# Nanobody substitutions against an ABM domain-containing protein

The target is an ABM domain-containing protein from Gammaproteobacteria.

Target sequence: MIGIMVQLYPKKGHEDLVQAEMKKFASTCVENESGTLMYTIVKDDTGMLGTMELYSDEKALQVHAKTDYHDELGALLKPYVEKASINRFHVLHHPTA

Starting nanobody, numbered sequentially along the chain: QVQLVESGGGLVQAGGSLRLSCAASGFTGRIRLTAWYRQAPGKEREWVAAIATSTGYTRYADSVKGRFTISRDNAKNTVYLQMNSLKPEDTAVYYCNVGADYDVIGYEDYWGQGTQVTVSA

Predicted starting complex, target first:
């Protein structure tokens, strides 16, 4: 199980647009990718936008990264995002209730 | 070695057309996205257009919609920008930008050297 955390840096004045597009994308991922266990859009205490993601294994992450709508989101957001910061984790324990 | 080579720039009168090319070579990862940017003297670089490699999905800046068309020849690894109805305000250095996979989650942007477009009144 692989965890991903992303910090997104929207350009000034485009924060709401980026947030809205990321929410739609997150729903699309979970609905269409059986190996994408979580795709949650988050904001930290400073208001910085990000994601918390879980994938069942490396293959599931590769499936997610190569979807057509992943590439289309990249094209859609290109003018509105300055950079993204990505951190990868091996999940040691993920209990379900 | 990754190379991006822009060509097709030049001097043209207002109302004219130019076709820019961006030829990509030396990539070991999958090319996901290609974009055109431009920078006019004394201005910040601005995004112009983008195309997603897998689907051909395109996006345009409002200032160029209906006048510019981005397209891709996957066999040649080349992206084109057809620029019609050119205006003096389109005068800029045009840059090719390619986003490609580096590893599973790695993603890097590569930039060309730029090609000058000058539109005279």
């Amino acid at each position: 199980m692989i965890g991903i955390m992303v910090q997104l840096y929207p350009k000034k004045g485009h924060e709401d647009l980026v947030q809205a597009e990321m929410k739609k994308f997150a729903s699309t991922c979970v609905e269409n990718e059986s190996g994408t266990l979580m795709y949650t859009i988050v904001k930290d205490d400073t208001g910085m936008l990000g994601t918390m993601e879980l994938y069942s294994d490396e293959k599931a992450l590769q499936v997610h990264a190569k979807t057509d709508y992943h590439d289309e989101l990249g094209a859609l957001l290109k003018p509105y995002v300055e950079k993204a910061s990505i951190n990868r984790f091996h999940v040691l324990h993920h209990p379900t209730a | 070695q990754v190379q991006l080579v822009e060509s097709g720039g030049g001097l043209v009168q207002a109302g004219g057309s130019l076709r820019l090319s961006c030829a990509a070579s030396g990539f070991t990862g999958r090319i996901r996205l290609t974009a055109w940017y431009r920078q006019a003297p004394g201005k910040e670089r601005e995004w112009v257009a983008a195309i997603a490699t897998s689907t051909g999905y395109t996006r345009y800046a409002d200032s160029v919609k209906g006048r510019f068309t981005i397209s891709r020849d996957n066999a040649k690894n080349t992206v084109y920008l057809q620029m019609n109805s050119l205006k003096p305000e389109d005068t800029a250095v045009y840059y090719c930008n390619v986003g490609a996979d580096y590893d599973v989650i790695g993603y890097e942007d590569y930039w060309g050297q730029g090609t000058q477009v000058t539109v005279s009144a």

All structures and binding effects here are computed, not measured.

## Round 1: D109F

The D109F variant is predicted to gain affinity. In the binder's CDR3, Asp109 forms a salt bridge with target Lys78, whereas Phe109 packs against that lysine, whose long hydrocarbon stem can support a ring. Binder Tyr107 also gains a hydrogen bond to target Asp71, so the benefit may be partly indirect. This variant becomes the parent sequence.

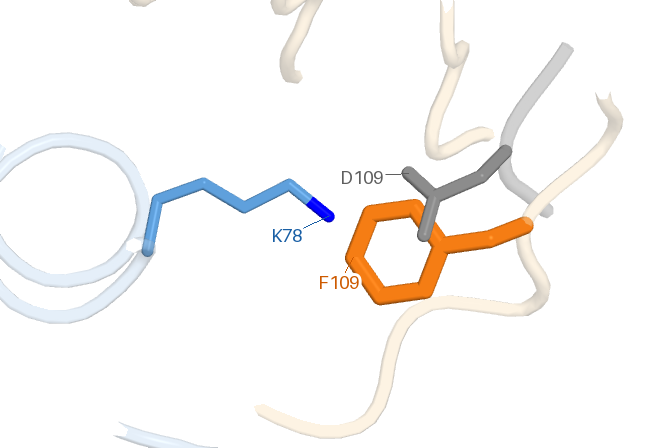
D109F beside target Lys78, with the old side chain gray, the new one orange and target residues blue. Here and below, any dashes link polar atoms that lie close in one sampled model; the text follows the consensus of the predictions, so the two can differ.

## Round 2: A50Y + D103G + Y107H

In the model, A50Y + D103G + Y107H appears to compromise binding severely, leaving no reliable pose. In the parent, CDR2 Ala50 rests on target Ala75, while CDR3 Tyr107 touches target His70 and hydrogen-bonds to Asp71. Binder Asp103 has no stable contact. A tyrosine may not fit where alanine does, but the three effects cannot be separated. The parent sequence stays.

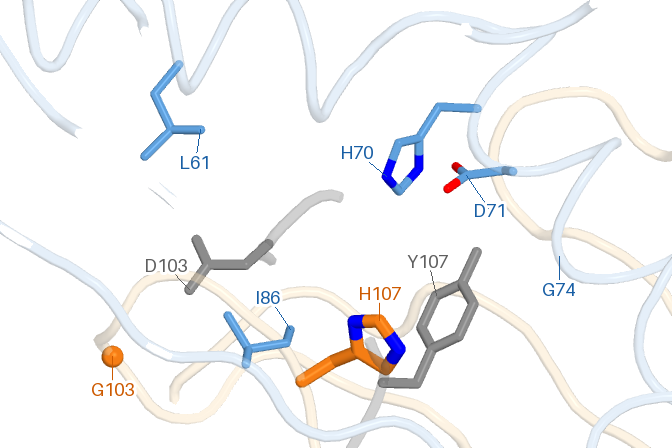
Y107H and D103G laid onto the parent's pose, near target Leu61, His70, Asp71, Gly74 and Ile86.

## Round 3: V104E

The predicted effect of V104E on binding is unfavorable. CDR3 Val104 has no lasting contact in this parent, and Glu104 adds hydrogen bonds to target Gln62, one through the backbone. However, binder Tyr107 loses its bond to target Asp71. The new bonds may not repay the cost of placing a negative charge near target Glu58. Valine stays.

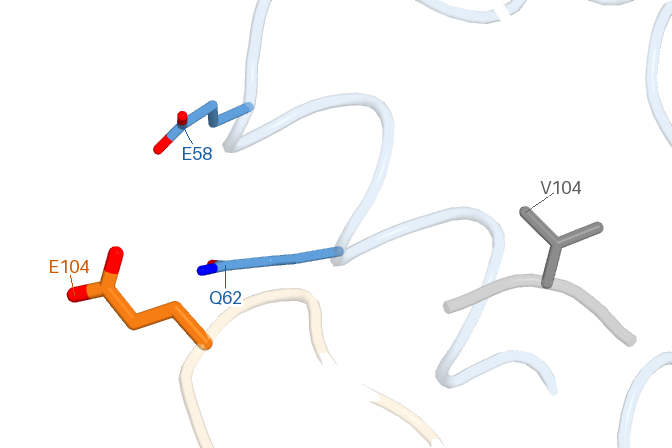
V104E near target Glu58 and Gln62, with the old binder laid onto the new pose.

## Round 4: A52V

With A52V applied, predicted binding stays about the same. In CDR2, valine packs against target Asp71 and Glu72 just as alanine does. Nearby, binder Ser54 switches its hydrogen bond from target Asp71 to Asp68, and binder Ala50 loses touch with target Ala75. The extra bulk seems to fit without adding anything, and it is not kept.

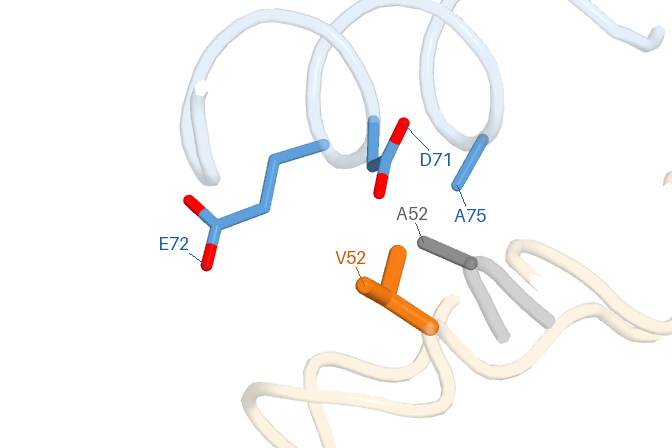
A52V beside target Asp71, Glu72 and Ala75.

## Round 5: I51T + R59K + Y107R

The computed binding call for I51T + R59K + Y107R is essentially no change. In CDR2, either residue at 51 only grazes target Ala75. Lys59 gives up arginine's hydrogen bond to target Tyr80 but packs along Leu76, Pro79 and Tyr80, and binder Tyr57 reaches Leu76 too. In CDR3, Arg107 loses tyrosine's contacts with target His70 and Asp71. Added packing may offset the lost bonds. The parent sequence stays.

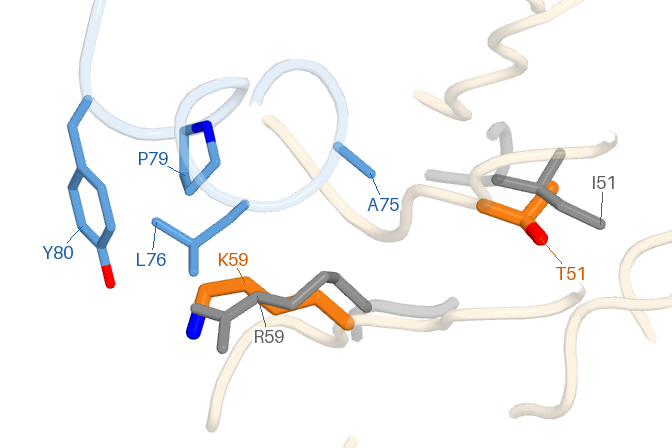
R59K and I51T with target Ala75, Leu76, Pro79 and Tyr80.

## Round 6: L33R + D101T

The L33R + D101T variant is expected to lose much of its affinity, and its pose is uncertain. CDR1 Leu33 lies against target Gly74, Ala75 and Lys78, while CDR3 Asp101 makes no steady contact. A long, positive arginine seems ill suited to that small nonpolar patch beside a lysine, although D101T may contribute. Neither is kept.

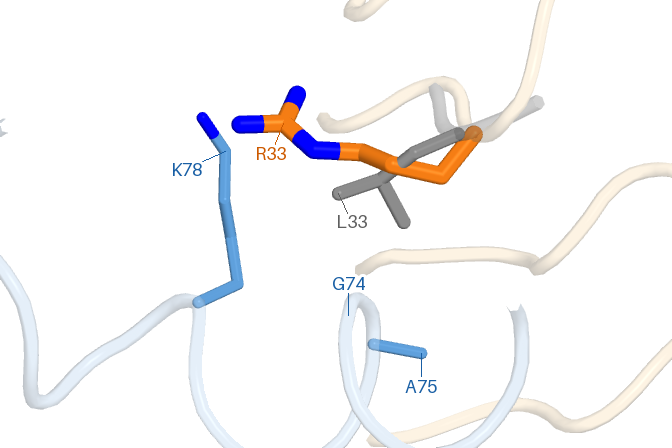
L33R laid onto the parent's pose, against target Gly74, Ala75 and Lys78.

## Round 7: T55S

In the calculation, T55S appears to be neutral. CDR2 Ser55 keeps threonine's packing on target Asp68 and Glu72 and its hydrogen bond to Glu72, suggesting that the methyl group is dispensable. Binder Ser54 again moves its bond from target Asp71 to Asp68, and binder Ile105 picks up target Ile86. The parent sequence is unchanged.

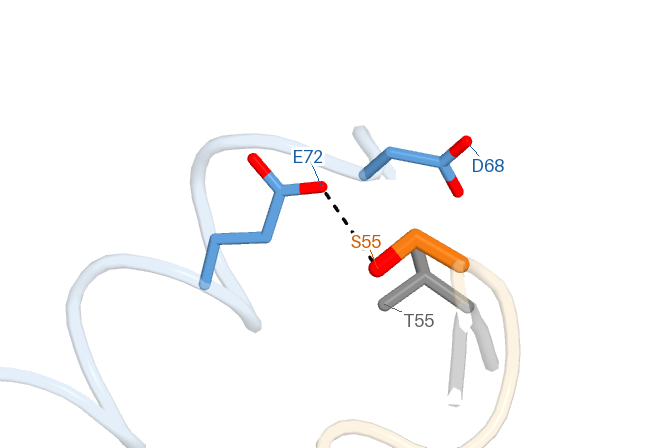
T55S beside target Asp68 and Glu72.

## Round 8: L33Y + I105A

The modelled effect of L33Y + I105A is strongly unfavorable, with no dependable pose. Tyrosine may crowd the patch on target Gly74, Ala75 and Lys78 that binder Leu33 covers. CDR3 Ile105 has no steady contact in this parent, but it packs on target Ile4, Leu61 and Arg88 in the starting design, and alanine offers far less nonpolar surface. Either substitution could be responsible, and both are dropped.

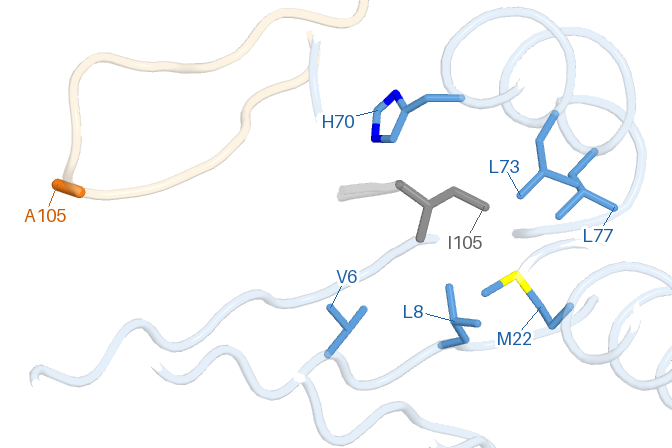
I105A laid onto the parent's pose, with target Val6, Leu8, Met22, His70, Leu73 and Leu77.

## Round 9: R32K + V104E + F109L

When R32K + V104E + F109L is applied, predicted binding weakens. CDR1 Lys32 keeps arginine's salt bridge to target Asp71 and adds hydrogen bonds to His70 and the Ala65 backbone. In CDR3, Glu104 only brushes target Arg88, Leu109 largely loses phenylalanine's packing on target Lys78, and Tyr107 no longer bonds to target Asp71. V104E is unfavorable by itself, so Lys32 need not be at fault. The parent sequence stays.

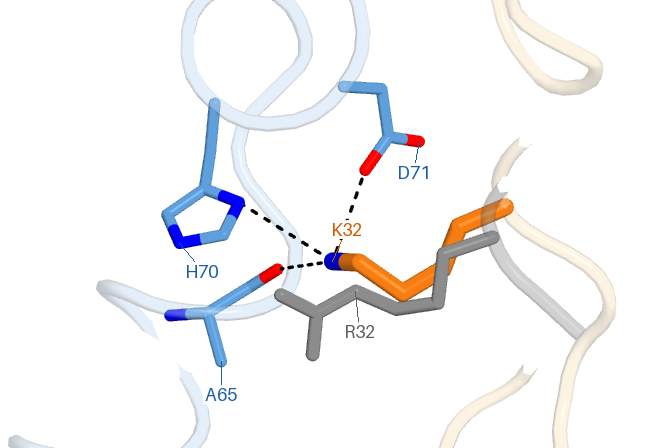
R32K with target Ala65, His70 and Asp71.

## Round 10: L33I

The predicted call for L33I is little or no change in binding. Binder Ile33 still packs on target Gly74, though it loses leucine's contacts with Ala75 and Lys78. A similarly sized aliphatic side chain apparently serves about as well here. It is not adopted in this round.

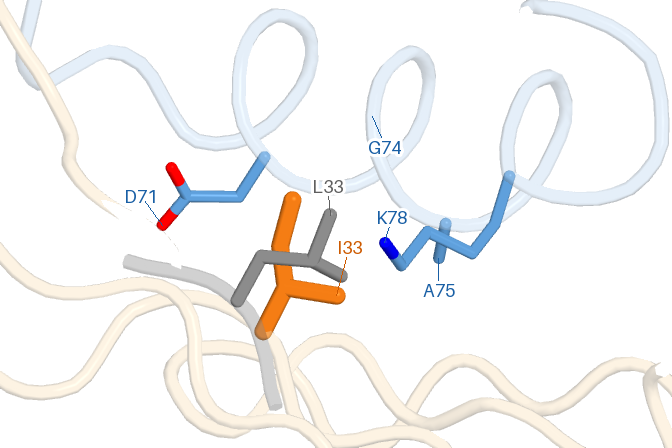
L33I near target Asp71, Gly74, Ala75 and Lys78.

## Round 11: R30G + N97S

The R30G + N97S variant is predicted to lose affinity sharply, and the model cannot place it with confidence. In the parent, CDR1 Arg30 only skims target Lys66, and CDR3 Asn97 hydrogen-bonds to target Lys78. Serine may be too short to keep that bond, while glycine removes a positive charge facing an acidic region and may loosen the loop. Neither is tested alone, and neither is kept.

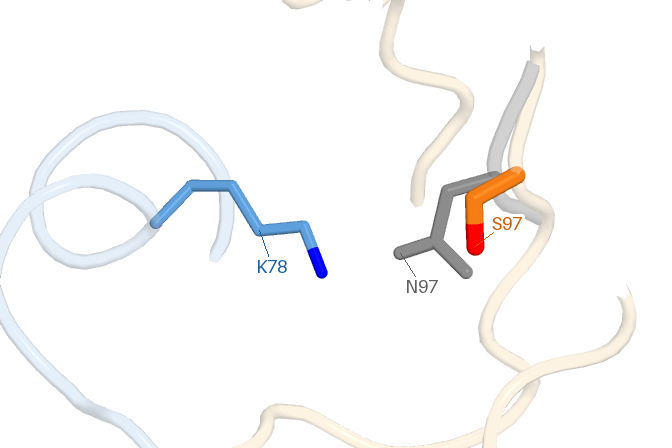
N97S laid onto the parent's pose, beside target Lys78.

## Round 12: A52V + T55S

In the model, A52V + T55S appears to boost binding, although each is neutral alone. Binder Val52 keeps the packing on target Asp71 and Glu72, and Ser55 still touches target Asp68 and hydrogen-bonds to Glu72. As with T55S alone, binder Ser54 switches from target Asp71 to Asp68, and binder Ile105 gains target Ile86. Enlarging one side chain while trimming another may seat CDR2 better, but the contacts do not explain the gain. This is the new parent sequence.

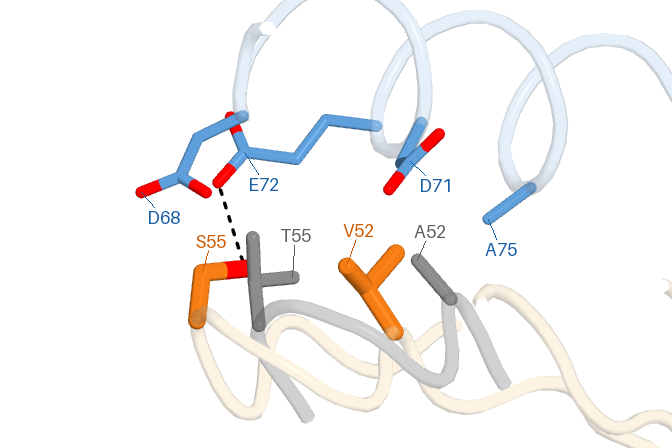
A52V and T55S along target Asp68, Asp71, Glu72 and Ala75.

## Round 13: Y102V

The computed effect of Y102V is unfavorable. Neither residue at this CDR3 position holds a contact with the target, yet binder Val104 loses target Leu61, and binder Ile105 loses target Ile4 and Ile86. Tyrosine probably supports the loop shape that presents these two nonpolar side chains. It stays.

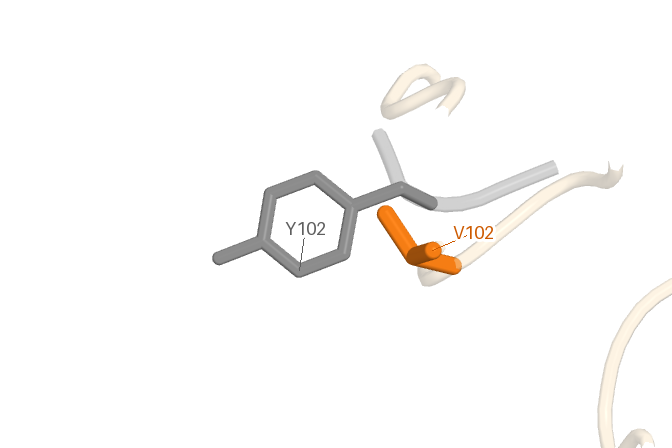
Y102V, with no target residue close enough to be drawn.

## Round 14: S55P + Y57W + D103H

With S55P + Y57W + D103H applied, binding is expected to weaken greatly, and no trustworthy pose emerges. In CDR2, proline cannot make Ser55's hydrogen bond to target Glu72, and tryptophan may be too large where Tyr57 lies on target Glu72 and Ala75. CDR3 Asp103 has no regular contact to lose, but could matter to the loop. The cause is unresolved, and the parent sequence stays.

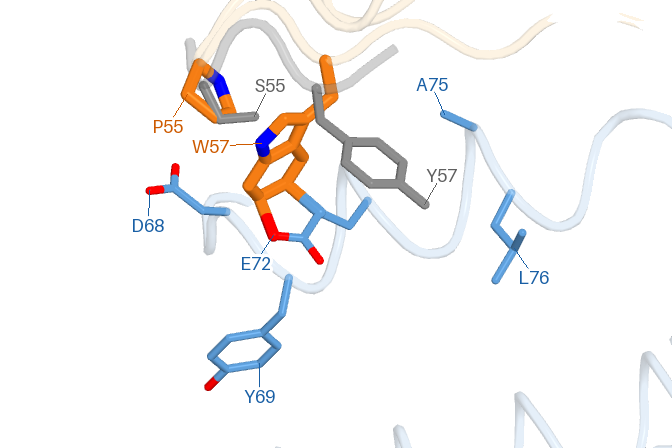
Y57W and S55P with target Asp68, Tyr69, Glu72, Ala75 and Leu76.

## Round 15: L33I + G106H + F109D

The predicted binding call for L33I + G106H + F109D is a gain. Binder Ile33 covers target Gly74 and Ala75, as leucine does in this parent. In CDR3, His106 lightly touches target Ile86 where glycine has no steady contact, and Asp109 trades ring packing for the original salt bridge with target Lys78. Binder Arg30 gains a salt bridge to target Asp71 as binder Tyr107 loses its bond there.

No single substitution can take the credit, but the advantage of Phe109 in round 1 may depend on the surrounding sequence. All three enter the parent sequence.

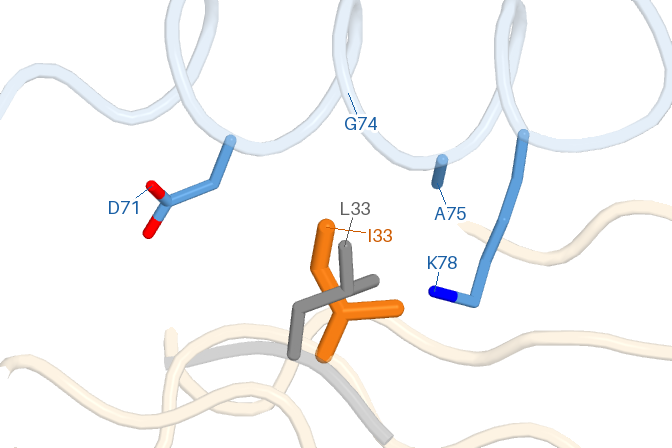
L33I with target Asp71, Gly74, Ala75 and Lys78.

## Round 16: T53P + G99L

The T53P + G99L variant is predicted to keep roughly the parent's affinity. Neither CDR2 position 53 nor CDR3 position 99 engages the target consistently, before or after, which may be why such different side chains are tolerated. They are not carried forward.

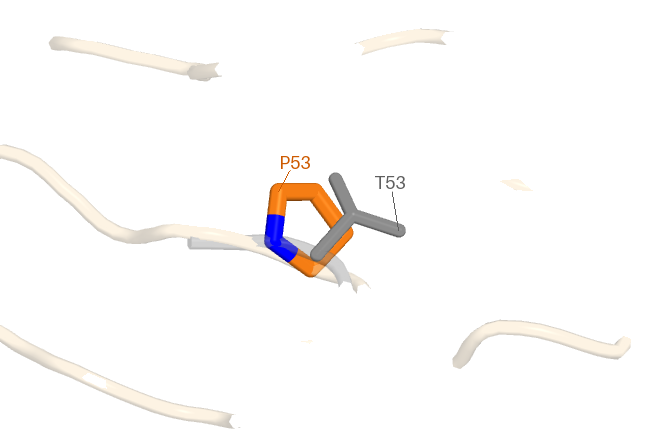
T53P, with no target residue near enough to show.

## Round 17: T34M + T53P

In the calculation, T34M + T53P appears to be neutral. CDR1 position 34 and CDR2 position 53 both remain without steady target contacts. Binder Ile105 loses its packing on target Ile4, at no evident net cost. The parent sequence stays.

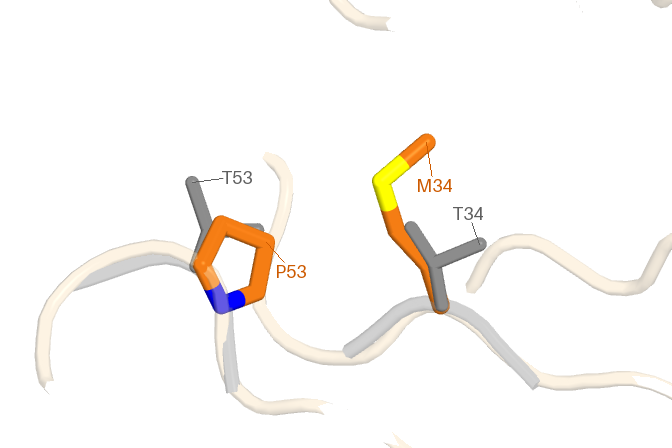
T34M and T53P, with no target residue within drawing range.

## Round 18: R32H + I33F

The modelled effect of R32H + I33F is strongly unfavorable. In CDR1, His32 hydrogen-bonds to target Asp71 but loses arginine's salt bridge there, along with its bonds to His70 and the Ala65 backbone. Phe33 adds target Lys78 to the packing on Gly74 and Ala75, yet binder Ala35 and Tyr37 lose Lys78, and binder Tyr57 loses Ala75. Binder Val104 gains target Ala65. Lost charge and a ring that displaces its neighbors are both plausible causes. Neither substitution is kept.

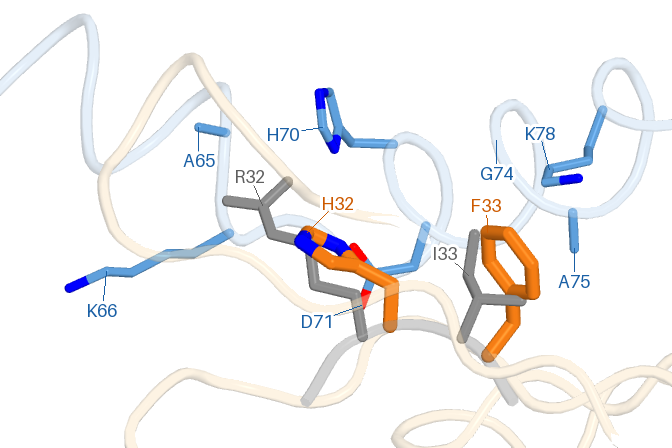
I33F and R32H with target Ala65, Lys66, His70, Asp71, Gly74, Ala75 and Lys78.

## The final design and what the target favors

The best design is the round 15 variant, which differs from the start by L33I + A52V + T55S + G106H. It is predicted to bind far better than the starting nanobody, with a confidently modelled interface.

Final sequence: QVQLVESGGGLVQAGGSLRLSCAASGFTGRIRITAWYRQAPGKEREWVAAIVTSSGYTRYADSVKGRFTISRDNAKNTVYLQMNSLKPEDTAVYYCNVGADYDVIHYEDYWGQGTQVTVSA

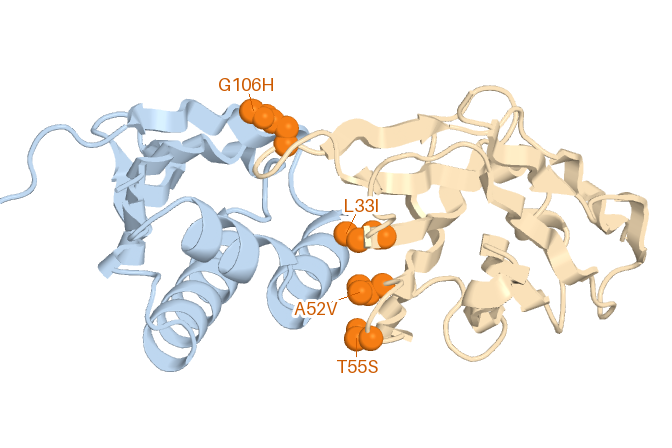
The final complex, with the target pale blue, the binder pale orange and side chains that differ from the start as orange spheres.

Along the target's helical face, the predictions favor positive charge at binder positions 30 and 32, where arginines pair with target Asp71. They favor small hydroxyl side chains at 54 and 55 for target Asp68 and Glu72, with Val52 helping only alongside Ser55. Target Gly74 and Ala75 suit leucine or isoleucine at binder position 33, with binder Tyr57 also covering Ala75.

Target Lys78 is held by packing from binder Ala35 and Tyr37, a hydrogen bond from Asn97, and either aspartate or phenylalanine at 109, depending on context. Nearby, binder Trp47 and Arg59 rest on target Pro79 and Leu76, respectively. In CDR3, the predictions favor nonpolar Val104 and Ile105 against target Leu61, Ile4 and Ile86, apparently supported by binder Tyr102.

The clearest things to avoid in the binder are glutamate at 104 and valine at 102, each predicted to hurt on its own. Arginine or an aromatic ring at 33, larger rings at 50 or 57, proline at 55, and the loss of Arg30, Asn97, Ile105 or the charge at 32 all appear in large predicted losses. Those come only in combinations, so each is a caution without individual proof.